Designing a minibinder against staphylococcal accessory regulator Z

Our target is staphylococcal accessory regulator Z, from Fusobacteriaceae: MKTVKVVGLISSIREKSAQYINSQLREKEIEGLINSHGTILSILYDYDGKITMNEIGKIIGKKKSTLTDLIRKLVELGYITREKSEKDSRAVEINLTEKGWKFKPLFEEISNNLLEKTYKNFSEEEKETLMRLLNKIRKNYQE

We start from this minibinder: QNDKNGFFLPVLWNILKRLYLEELKEPFKEVLKKYGDSEKAREIKRELKLEKFIEMRKEFFPGELEQ

The two are predicted to dock like this:
Amino acid sequence: MKTVKVVGLISSIREKSAQYINSQLREKEIEGLINSHGTILSILYDYDGKITMNEIGKIIGKKKSTLTDLIRKLVELGYITREKSEKDSRAVEINLTEKGWKFKPLFEEISNNLLEKTYKNFSEEEKETLMRLLNKIRKNYQE
Amino acid sequence: QNDKNGFFLPVLWNILKRLYLEELKEPFKEVLKKYGDSEKAREIKRELKLEKFIEMRKEFFPGELEQ
Repeated sequence: MKTVKVVGLISSIREKSAQYINSQLREKEIEGLINSHGTILSILYDYDGKITMNEIGKIIGKKKSTLTDLIRKLVELGYITREKSEKDSRAVEINLTEKGWKFKPLFEEISNNLLEKTYKNFSEEEKETLMRLLNKIRKNYQE
Repeated sequence: QNDKNGFFLPVLWNILKRLYLEELKEPFKEVLKKYGDSEKAREIKRELKLEKFIEMRKEFFPGELEQ
């Protein structure tokens, strides 16, 4: 195999895995979400469906104006609500709706399906070797 | 490309967080031991989780979530 193809393979794998994820979303009739929306929902699942705007902003590292636009869209789509905190009127609380909670198992299924497709026909030894070699490449870009 | 190109980053986040949350098991046991199941313990655990997610973002998402 010609090793000069490695960067092209990495690029193709990222593109094809993204296409696979989007096909899974379409199959499950999930529409209107982009990367930052999905990341916010994933974070909410780890905070029992309730988090503040400040906490989300710290985690994802986005400007307040950008975060406000993302939250507005998620509210419009029915995944979350936003309210002023009763404990601190300066804090804005974000809560998952019933629709937001229903997305969780679909999101987990898509995540598991991606891993299964990625490692189809891999032995445990091949997985370990792949991880070691990929990290070796990644380390070369950190110097 | 970033937010325009599908749902890859949140799936990656969802998979990787499993590893980072595992690293919190021992610190969470120590917080429970020191403070019991108290409001202070819950605040400390919440802050530890926040710090861990920031660490994960910086390691694997250094430019794709920050804009």

All the structures and binding outcomes here are computer predictions, not measurements.

1. We begin with p.Phe7Leu + p.Pro10Phe + p.Leu50Val. In the binder's first helix, Phe7 nestles among target Leu25, Leu33, Gly38, Phe103 and Phe107, and Pro10 meets target Asn35, Gly38 and Phe107. In its second helix, Leu50 rests on target Glu55 and Ile59. These substitutions are predicted to render the binder less potent, so the starting sequence remains our working design. Binder Leu7 loses the target's aromatic rings, Phe10 reaches target Ser42, and Val50 trades target Glu55 for Lys58. Binder Val11 and Asn14 also slip off target Phe107, suggesting a shifted helix, but we cannot single out a cause.

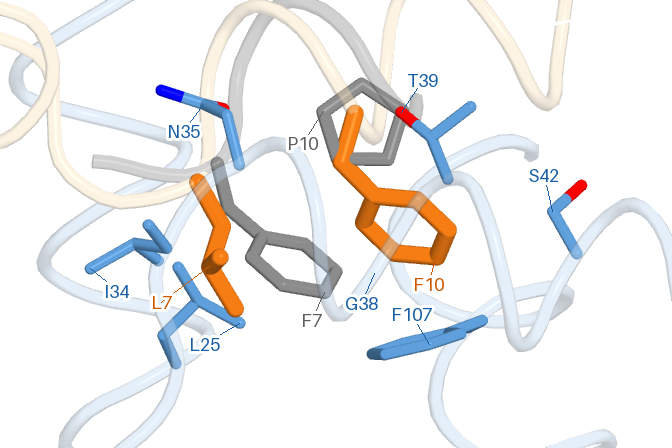
Binder substitutions p.Phe7Leu + p.Pro10Phe, with old side chains gray and new ones orange, beside target residues in blue, including Leu25, Gly38 and Phe107. In every panel, a dashed line is a polar contact in that particular model; the text follows the consensus of the predictions, so the two can differ.

2. Now take p.Phe7Leu alone, replacing the ring that touches target Phe103 and Phe107. What it produces, in the model, is essentially unaltered binding, and we keep the phenylalanine. The leucine holds on to target Leu25 and Leu33 and adds Ile34, which may offset the lost aromatic packing. The previous setback therefore probably involves the other substitutions.

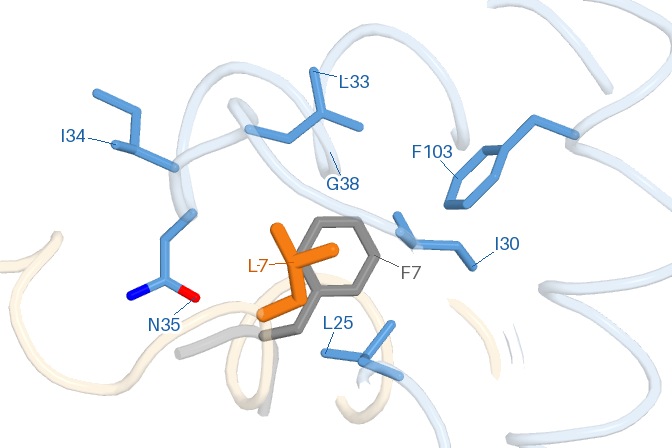
Binder p.Phe7Leu, with target Leu25, Leu33, Ile34 and Phe103.

3. Consider p.Asp3Ser + p.Phe7Val + p.Arg57Gln. Besides Phe7, this alters the binder's loop residue Asp3, which grazes target Ile34, and its second-helix Arg57, which hydrogen-bonds to the backbone of target Lys58 and Ile59. By the model's reckoning, this mutant is a weaker binder than the working design. Binder Ser3 has no lasting partner, Val7 falls short of the hydrophobic patch, and Gln57 lies against target Ile60 without the hydrogen bonds. Either of the latter two losses could plausibly matter.

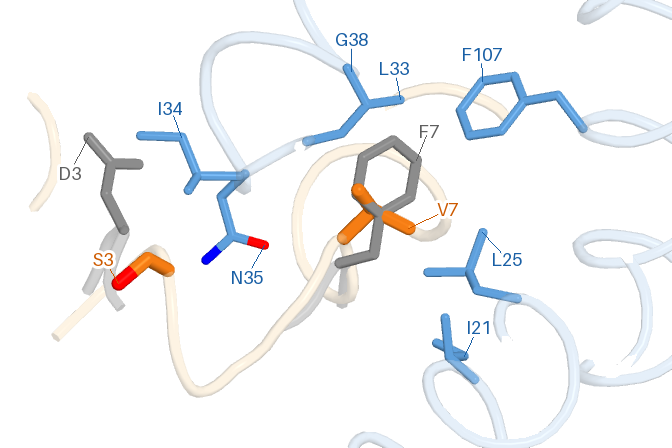
Binder p.Asp3Ser + p.Phe7Val, with target Leu25, Leu33, Ile34 and Asn35.

4. Next is p.Phe7Leu + p.Phe8Gly + p.Leu65Ile. The binder's Phe8, in the first helix, covers target Arg14, Ser17, Ala18 and Ile21, while its Leu65, in the tail, brushes target Ile60 and Gly61. With these substitutions, the binder is expected to bind less tightly. Its Ile65 settles on target Gly61, but its Leu7 and Gly8 make only glancing contact. Glycine is the natural suspect, since it removes a broad packing surface and tends to destabilize helices, though it is not tested alone.

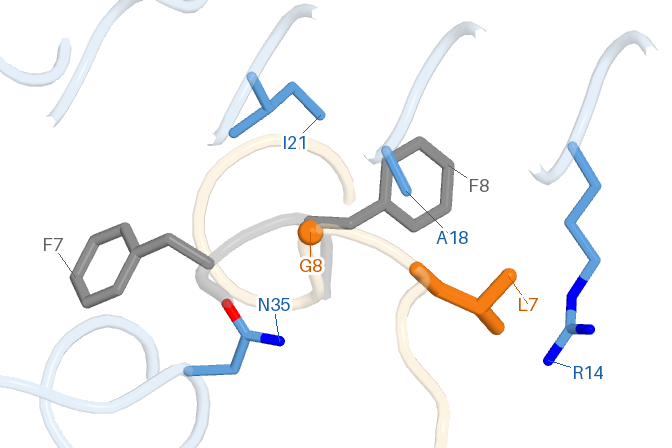
Binder p.Phe7Leu + p.Phe8Gly, with the old binder overlaid on the new pose, beside target Arg14, Ala18, Ile21 and Asn35.

5. In p.Ile15Ala, we change a first-helix residue that leans on target Ser111 and Leu115. Predicted binding deteriorates, and the working design stands. The alanine still meets target Leu115 but no longer reaches Ser111, so the larger side chain probably fills useful space between the two helices.

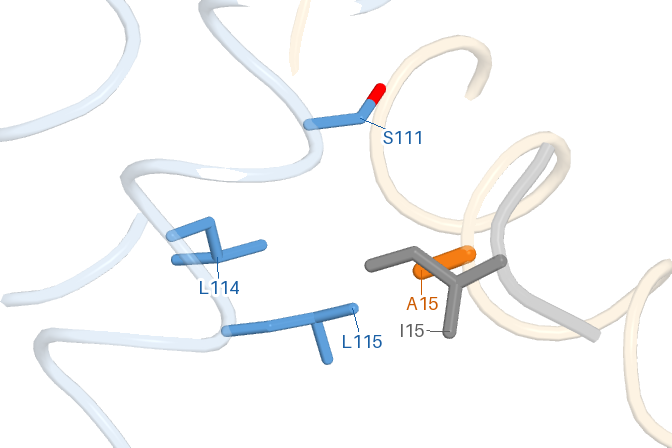
Binder p.Ile15Ala, with target Ser111, Leu114 and Leu115.

6. The substitution p.Phe8Tyr adds a hydroxyl to the ring lying across target Arg14, Ser17, Ala18 and Ile21. Set against the working design, this mutant is computed to bind better, and we carry it forward. The tyrosine keeps that packing, and binder Asn5 gains a hydrogen bond to target Arg14. Meanwhile, binder position 8 loses its backbone bond to target Asn35, and binder Pro10 and Val11 leave target Phe107. Perhaps the helix sits more favorably overall, but the contacts reveal no direct role for the hydroxyl.

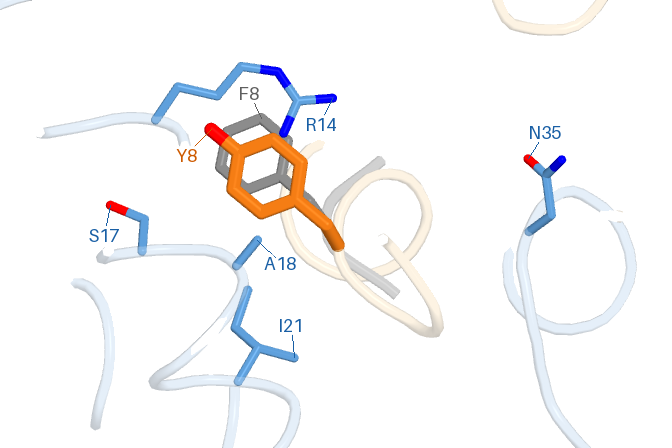
Binder p.Phe8Tyr, with target Arg14, Ser17, Ala18 and Ile21.

7. On that background comes p.Phe7Tyr + p.Leu50Val + p.Phe53Trp. Binder Phe7 occupies the hydrophobic patch, binder Leu50 touches target Ile59, and its neighbor Phe53 lies on target Asp46, Tyr47 and Ile59. The combination is predicted to render the binder far less potent. Binder Tyr7 leaves target Phe103 and Phe107 and hydrogen-bonds to the backbone of target Gly32 and Leu33, while binder Asn5 lets go of target Arg14. Binder Val50 still meets target Ile59, and Trp53 keeps the old ring's partners. The hydroxyl may draw the ring at position 7 out of place, although any of the three substitutions could contribute.

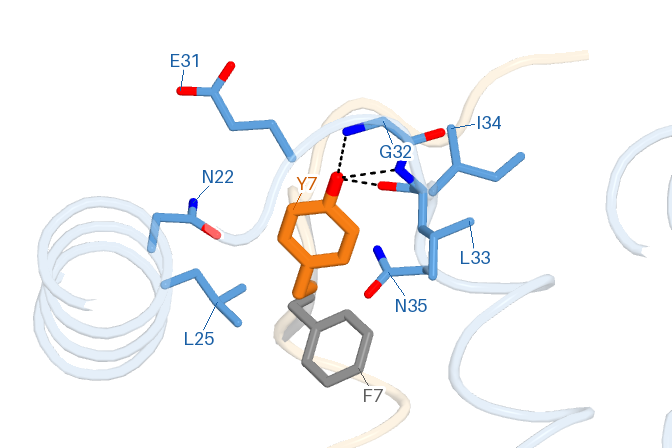
Binder p.Phe7Tyr, with target Asn22, Leu25, Gly32 and Leu33.

8. Now try p.Pro10Trp, where the proline sits against target Asn35 and Gly38. What this produces is much weaker predicted binding. The tryptophan makes contacts of its own, packing against target Leu33, Gly38 and Phe107, but binder Phe7 loses target Gly38 and Phe103. The large ring seems to compete with its neighbor for the same space, which also fits the earlier mutant carrying phenylalanine here. New contacts can come at the expense of existing ones.

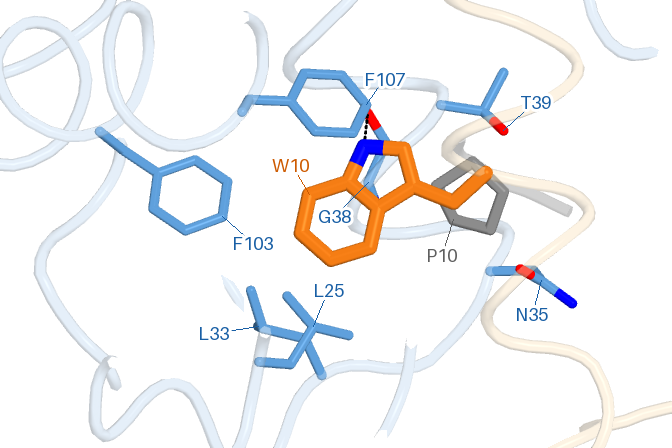
Binder p.Pro10Trp, with target Leu33, Gly38, Phe103 and Phe107.

9. With p.Arg18Met, we replace a first-helix arginine that forms a salt bridge with target Glu108 and a hydrogen bond with target Asn112. By the model's reckoning, this is a far weaker binder than the working design. The methionine finds no stable partner, and binder Asn14 loses its hydrogen bonds to target Ser42 and Glu108. The arginine likely anchors a polar network that an uncharged, hydrophobic side chain cannot support.

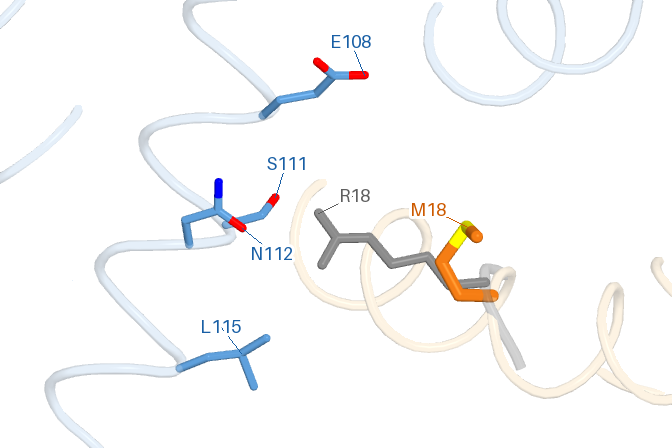
Binder p.Arg18Met, with target Glu108, Ser111 and Asn112.

10. We turn to p.Lys49Met + p.Leu50Ala + p.Leu65Glu. The binder's second-helix Lys49 hydrogen-bonds to the backbone of target Asp46 and touches Tyr47. Its Leu50 rests on target Glu55 and Ile59, and the backbone of its Leu65 now bonds to target Lys62. With these substitutions, the binder is expected to bind more tightly, and all three enter the working design. Binder Met49 lies along target Asp46 and Tyr47, Ala50 retains target Ile59, and Glu65 only skims target Gly61. Elsewhere, binder Glu39 gains a salt bridge to target Lys87, and the backbones of binder Arg46 and Glu64 bond to target Tyr47 and Lys62, respectively. The second helix and tail may be settling into a better fit, but the credit belongs to the set.

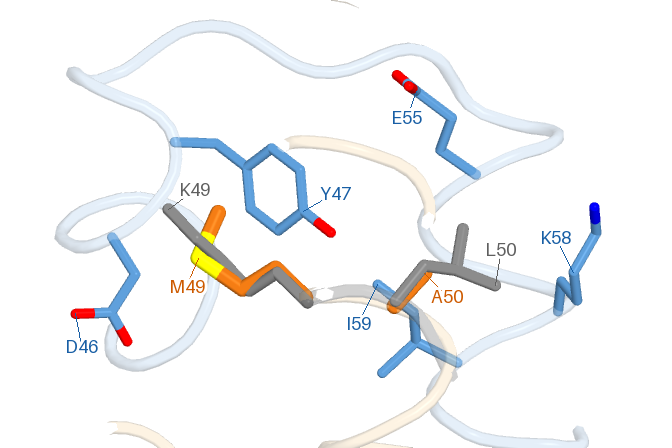
Binder p.Lys49Met + p.Leu50Ala, with target Asp46, Tyr47, Glu55 and Ile59.

11. Back in the first helix, p.Lys17Tyr replaces a lysine that hydrogen-bonds to target Ser42 and forms a salt bridge with target Asp46. Modelled binding deteriorates sharply. The tyrosine touches target Asp46 but makes none of those polar interactions, and binder Asn14 also loses target Ser42. Packing alone is apparently a poor replacement for a positive charge beside this carboxylate.

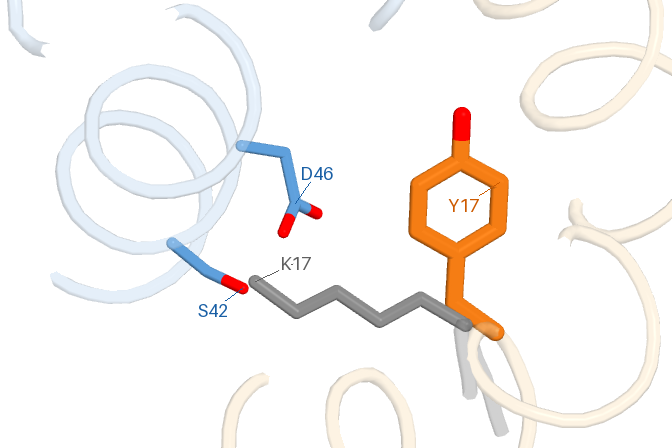
Binder p.Lys17Tyr, with target Ser42 and Asp46.

12. Consider p.Leu12Trp + p.Asn14Asp + p.Phe53Tyr. In the binder's first helix, Leu12 hardly reaches target Leu114, and Asn14 hydrogen-bonds to target Ser42, Glu108 and Ser111. Binder Phe53 covers target Asp46, Tyr47 and Ile59. Compared with the working design, this mutant comes out far worse in predicted binding. Binder Trp12 now packs against target Leu114, and Tyr53 adds a hydrogen bond to target Asp46. However, binder Asp14 and Arg18 both lose their links to target Glu108. Repulsion between the new aspartate and that glutamate is a plausible cause, though no mutant isolates it.

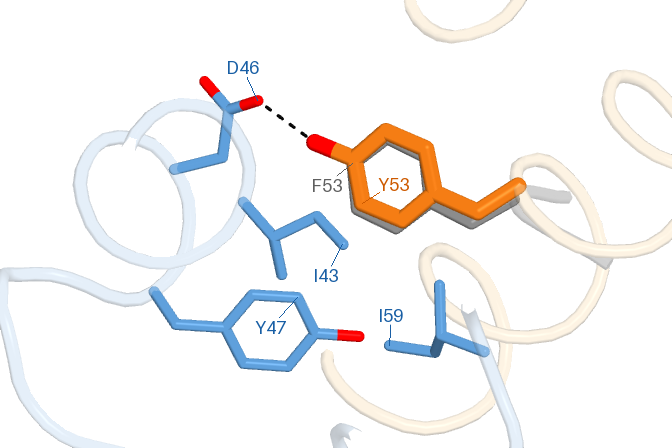
Binder p.Phe53Tyr, with target Ile43, Asp46, Tyr47 and Ile59.

13. Next comes p.Glu39His + p.Arg57Asn + p.Glu66Leu. In the binder's second helix, Glu39 pairs with target Lys87, and Arg57 bonds to the backbone of target Lys58 and Ile59. In its tail, Glu66 hydrogen-bonds with target Gly61, Lys63 and Thr66. In the model, these substitutions render the binder less potent. Binder His39 loses the salt bridge, Asn57 keeps only the bond to target Ile59, and Leu66 moves over to target Thr39. The loss of polar attachments probably explains the decline, but we cannot apportion it.

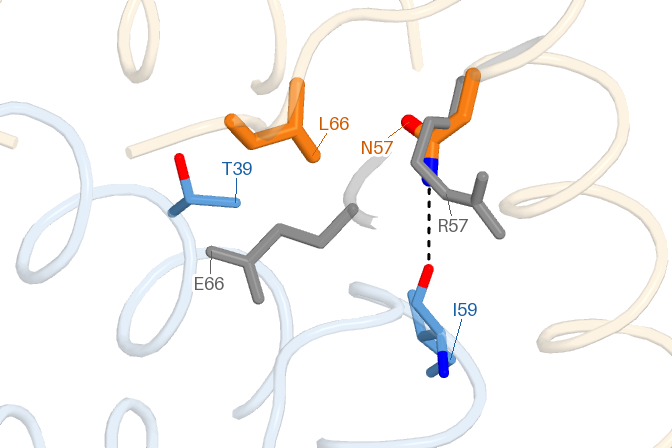
Binder p.Arg57Asn + p.Glu66Leu, with the old binder overlaid on the new pose, beside target Thr39 and Ile59.

14. Just before the first helix, p.Gly6Glu changes a loop residue whose backbone hydrogen-bonds with that of target Asn35. What it produces is roughly unchanged predicted binding, so the glycine stays. The glutamate preserves that bond and adds packing against target Ile34. Presumably the position is tolerant because its main interaction needs no side chain.

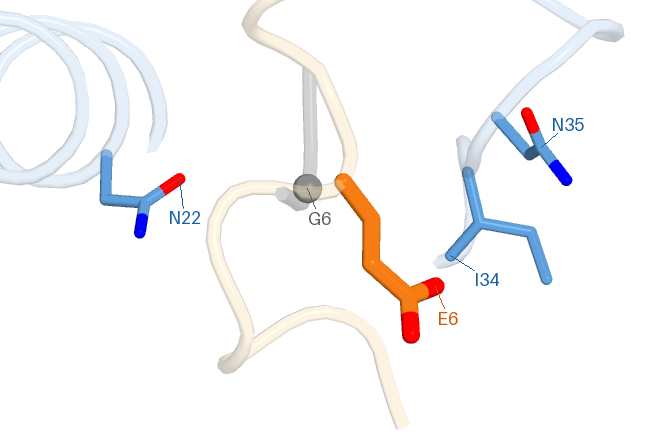
Binder p.Gly6Glu, with target Asn22, Ile34 and Asn35.

15. In the tail, p.Glu64Gln alters a residue that holds target Lys62 through both a salt bridge and a backbone hydrogen bond. By the model's reckoning, this mutant binds about as well as the working design, which we retain. The backbone bond survives and the salt bridge goes, suggesting that this charge pair between loops contributes little.

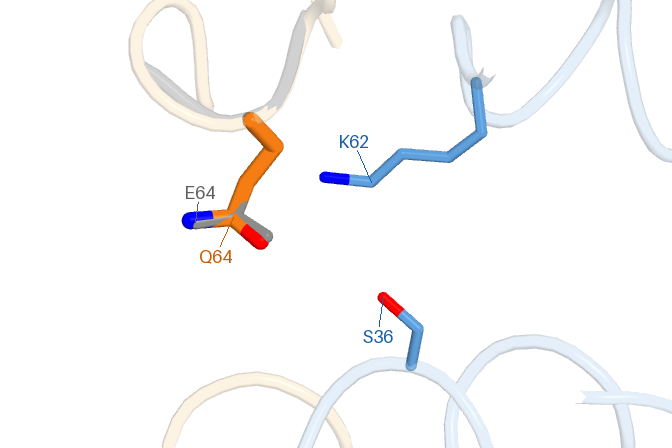
Binder p.Glu64Gln, with target Ser36 and Lys62.

16. Near the binder's amino terminus, p.Asn2Leu changes a loop residue with no consistent target contact. With it, the binder is expected to bind about as tightly, and we leave the working design as it is. The leucine merely grazes target Leu70, probably burying too little surface to matter.

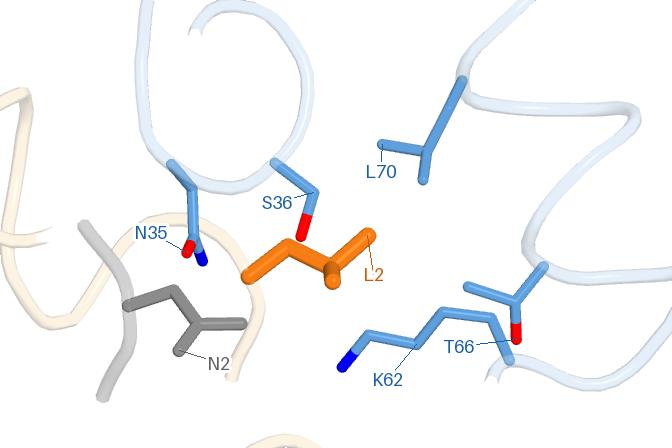
Binder p.Asn2Leu, with target Asn35, Ser36, Thr66 and Leu70.

The best design overall carries p.Phe8Tyr + p.Lys49Met + p.Leu50Ala + p.Leu65Glu. It is predicted to bind far better than the starting design, and its interface is modelled with confidence.

Here is its sequence: QNDKNGFYLPVLWNILKRLYLEELKEPFKEVLKKYGDSEKAREIKRELMAEKFIEMRKEFFPGEEEQ

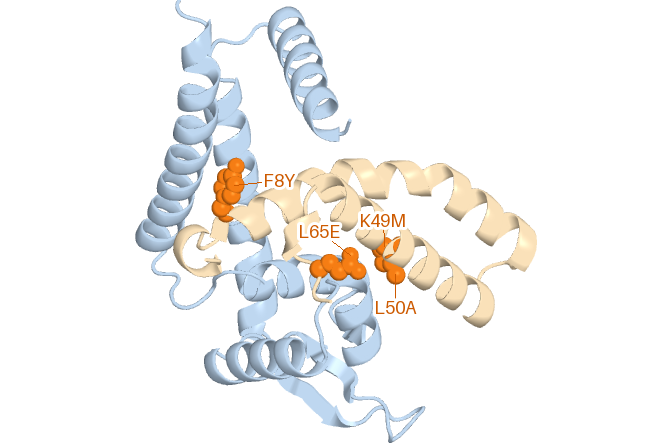
The whole final complex, with the target pale blue, the binder pale orange, and side chains that differ from the start as orange spheres.

So what does this target want? Along the binder's first helix, the predictions favor hydrophobic packing next to a polar network. Position 7 suits phenylalanine or leucine against target Leu25 and Leu33, position 8 prefers tyrosine over phenylalanine, and position 15 prefers isoleucine over alanine. Position 10 is best left as a compact proline, since large rings appear to crowd the site. Binder Lys17 and Arg18 supply positive charges facing target Asp46 and Glu108, and the uncharged replacement tried at each carries a large predicted cost. Binder Asn14 links these two areas and is probably best kept neutral.

Along the second helix, the predictions favor binder Met49 and Ala50 against the target surface formed by Asp46, Tyr47 and Ile59, taken together with binder Glu65 in the tail. They also favor keeping the polar contacts of binder Glu39, Arg57 and Glu66, though that evidence comes only from combined substitutions. Binder positions 2, 6 and 64 tolerate the changes tried without benefiting. Above all, the predictions argue against stripping the first helix of its packing side chains, adding bulk at position 10, or disturbing the charge pairs at positions 17 and 18.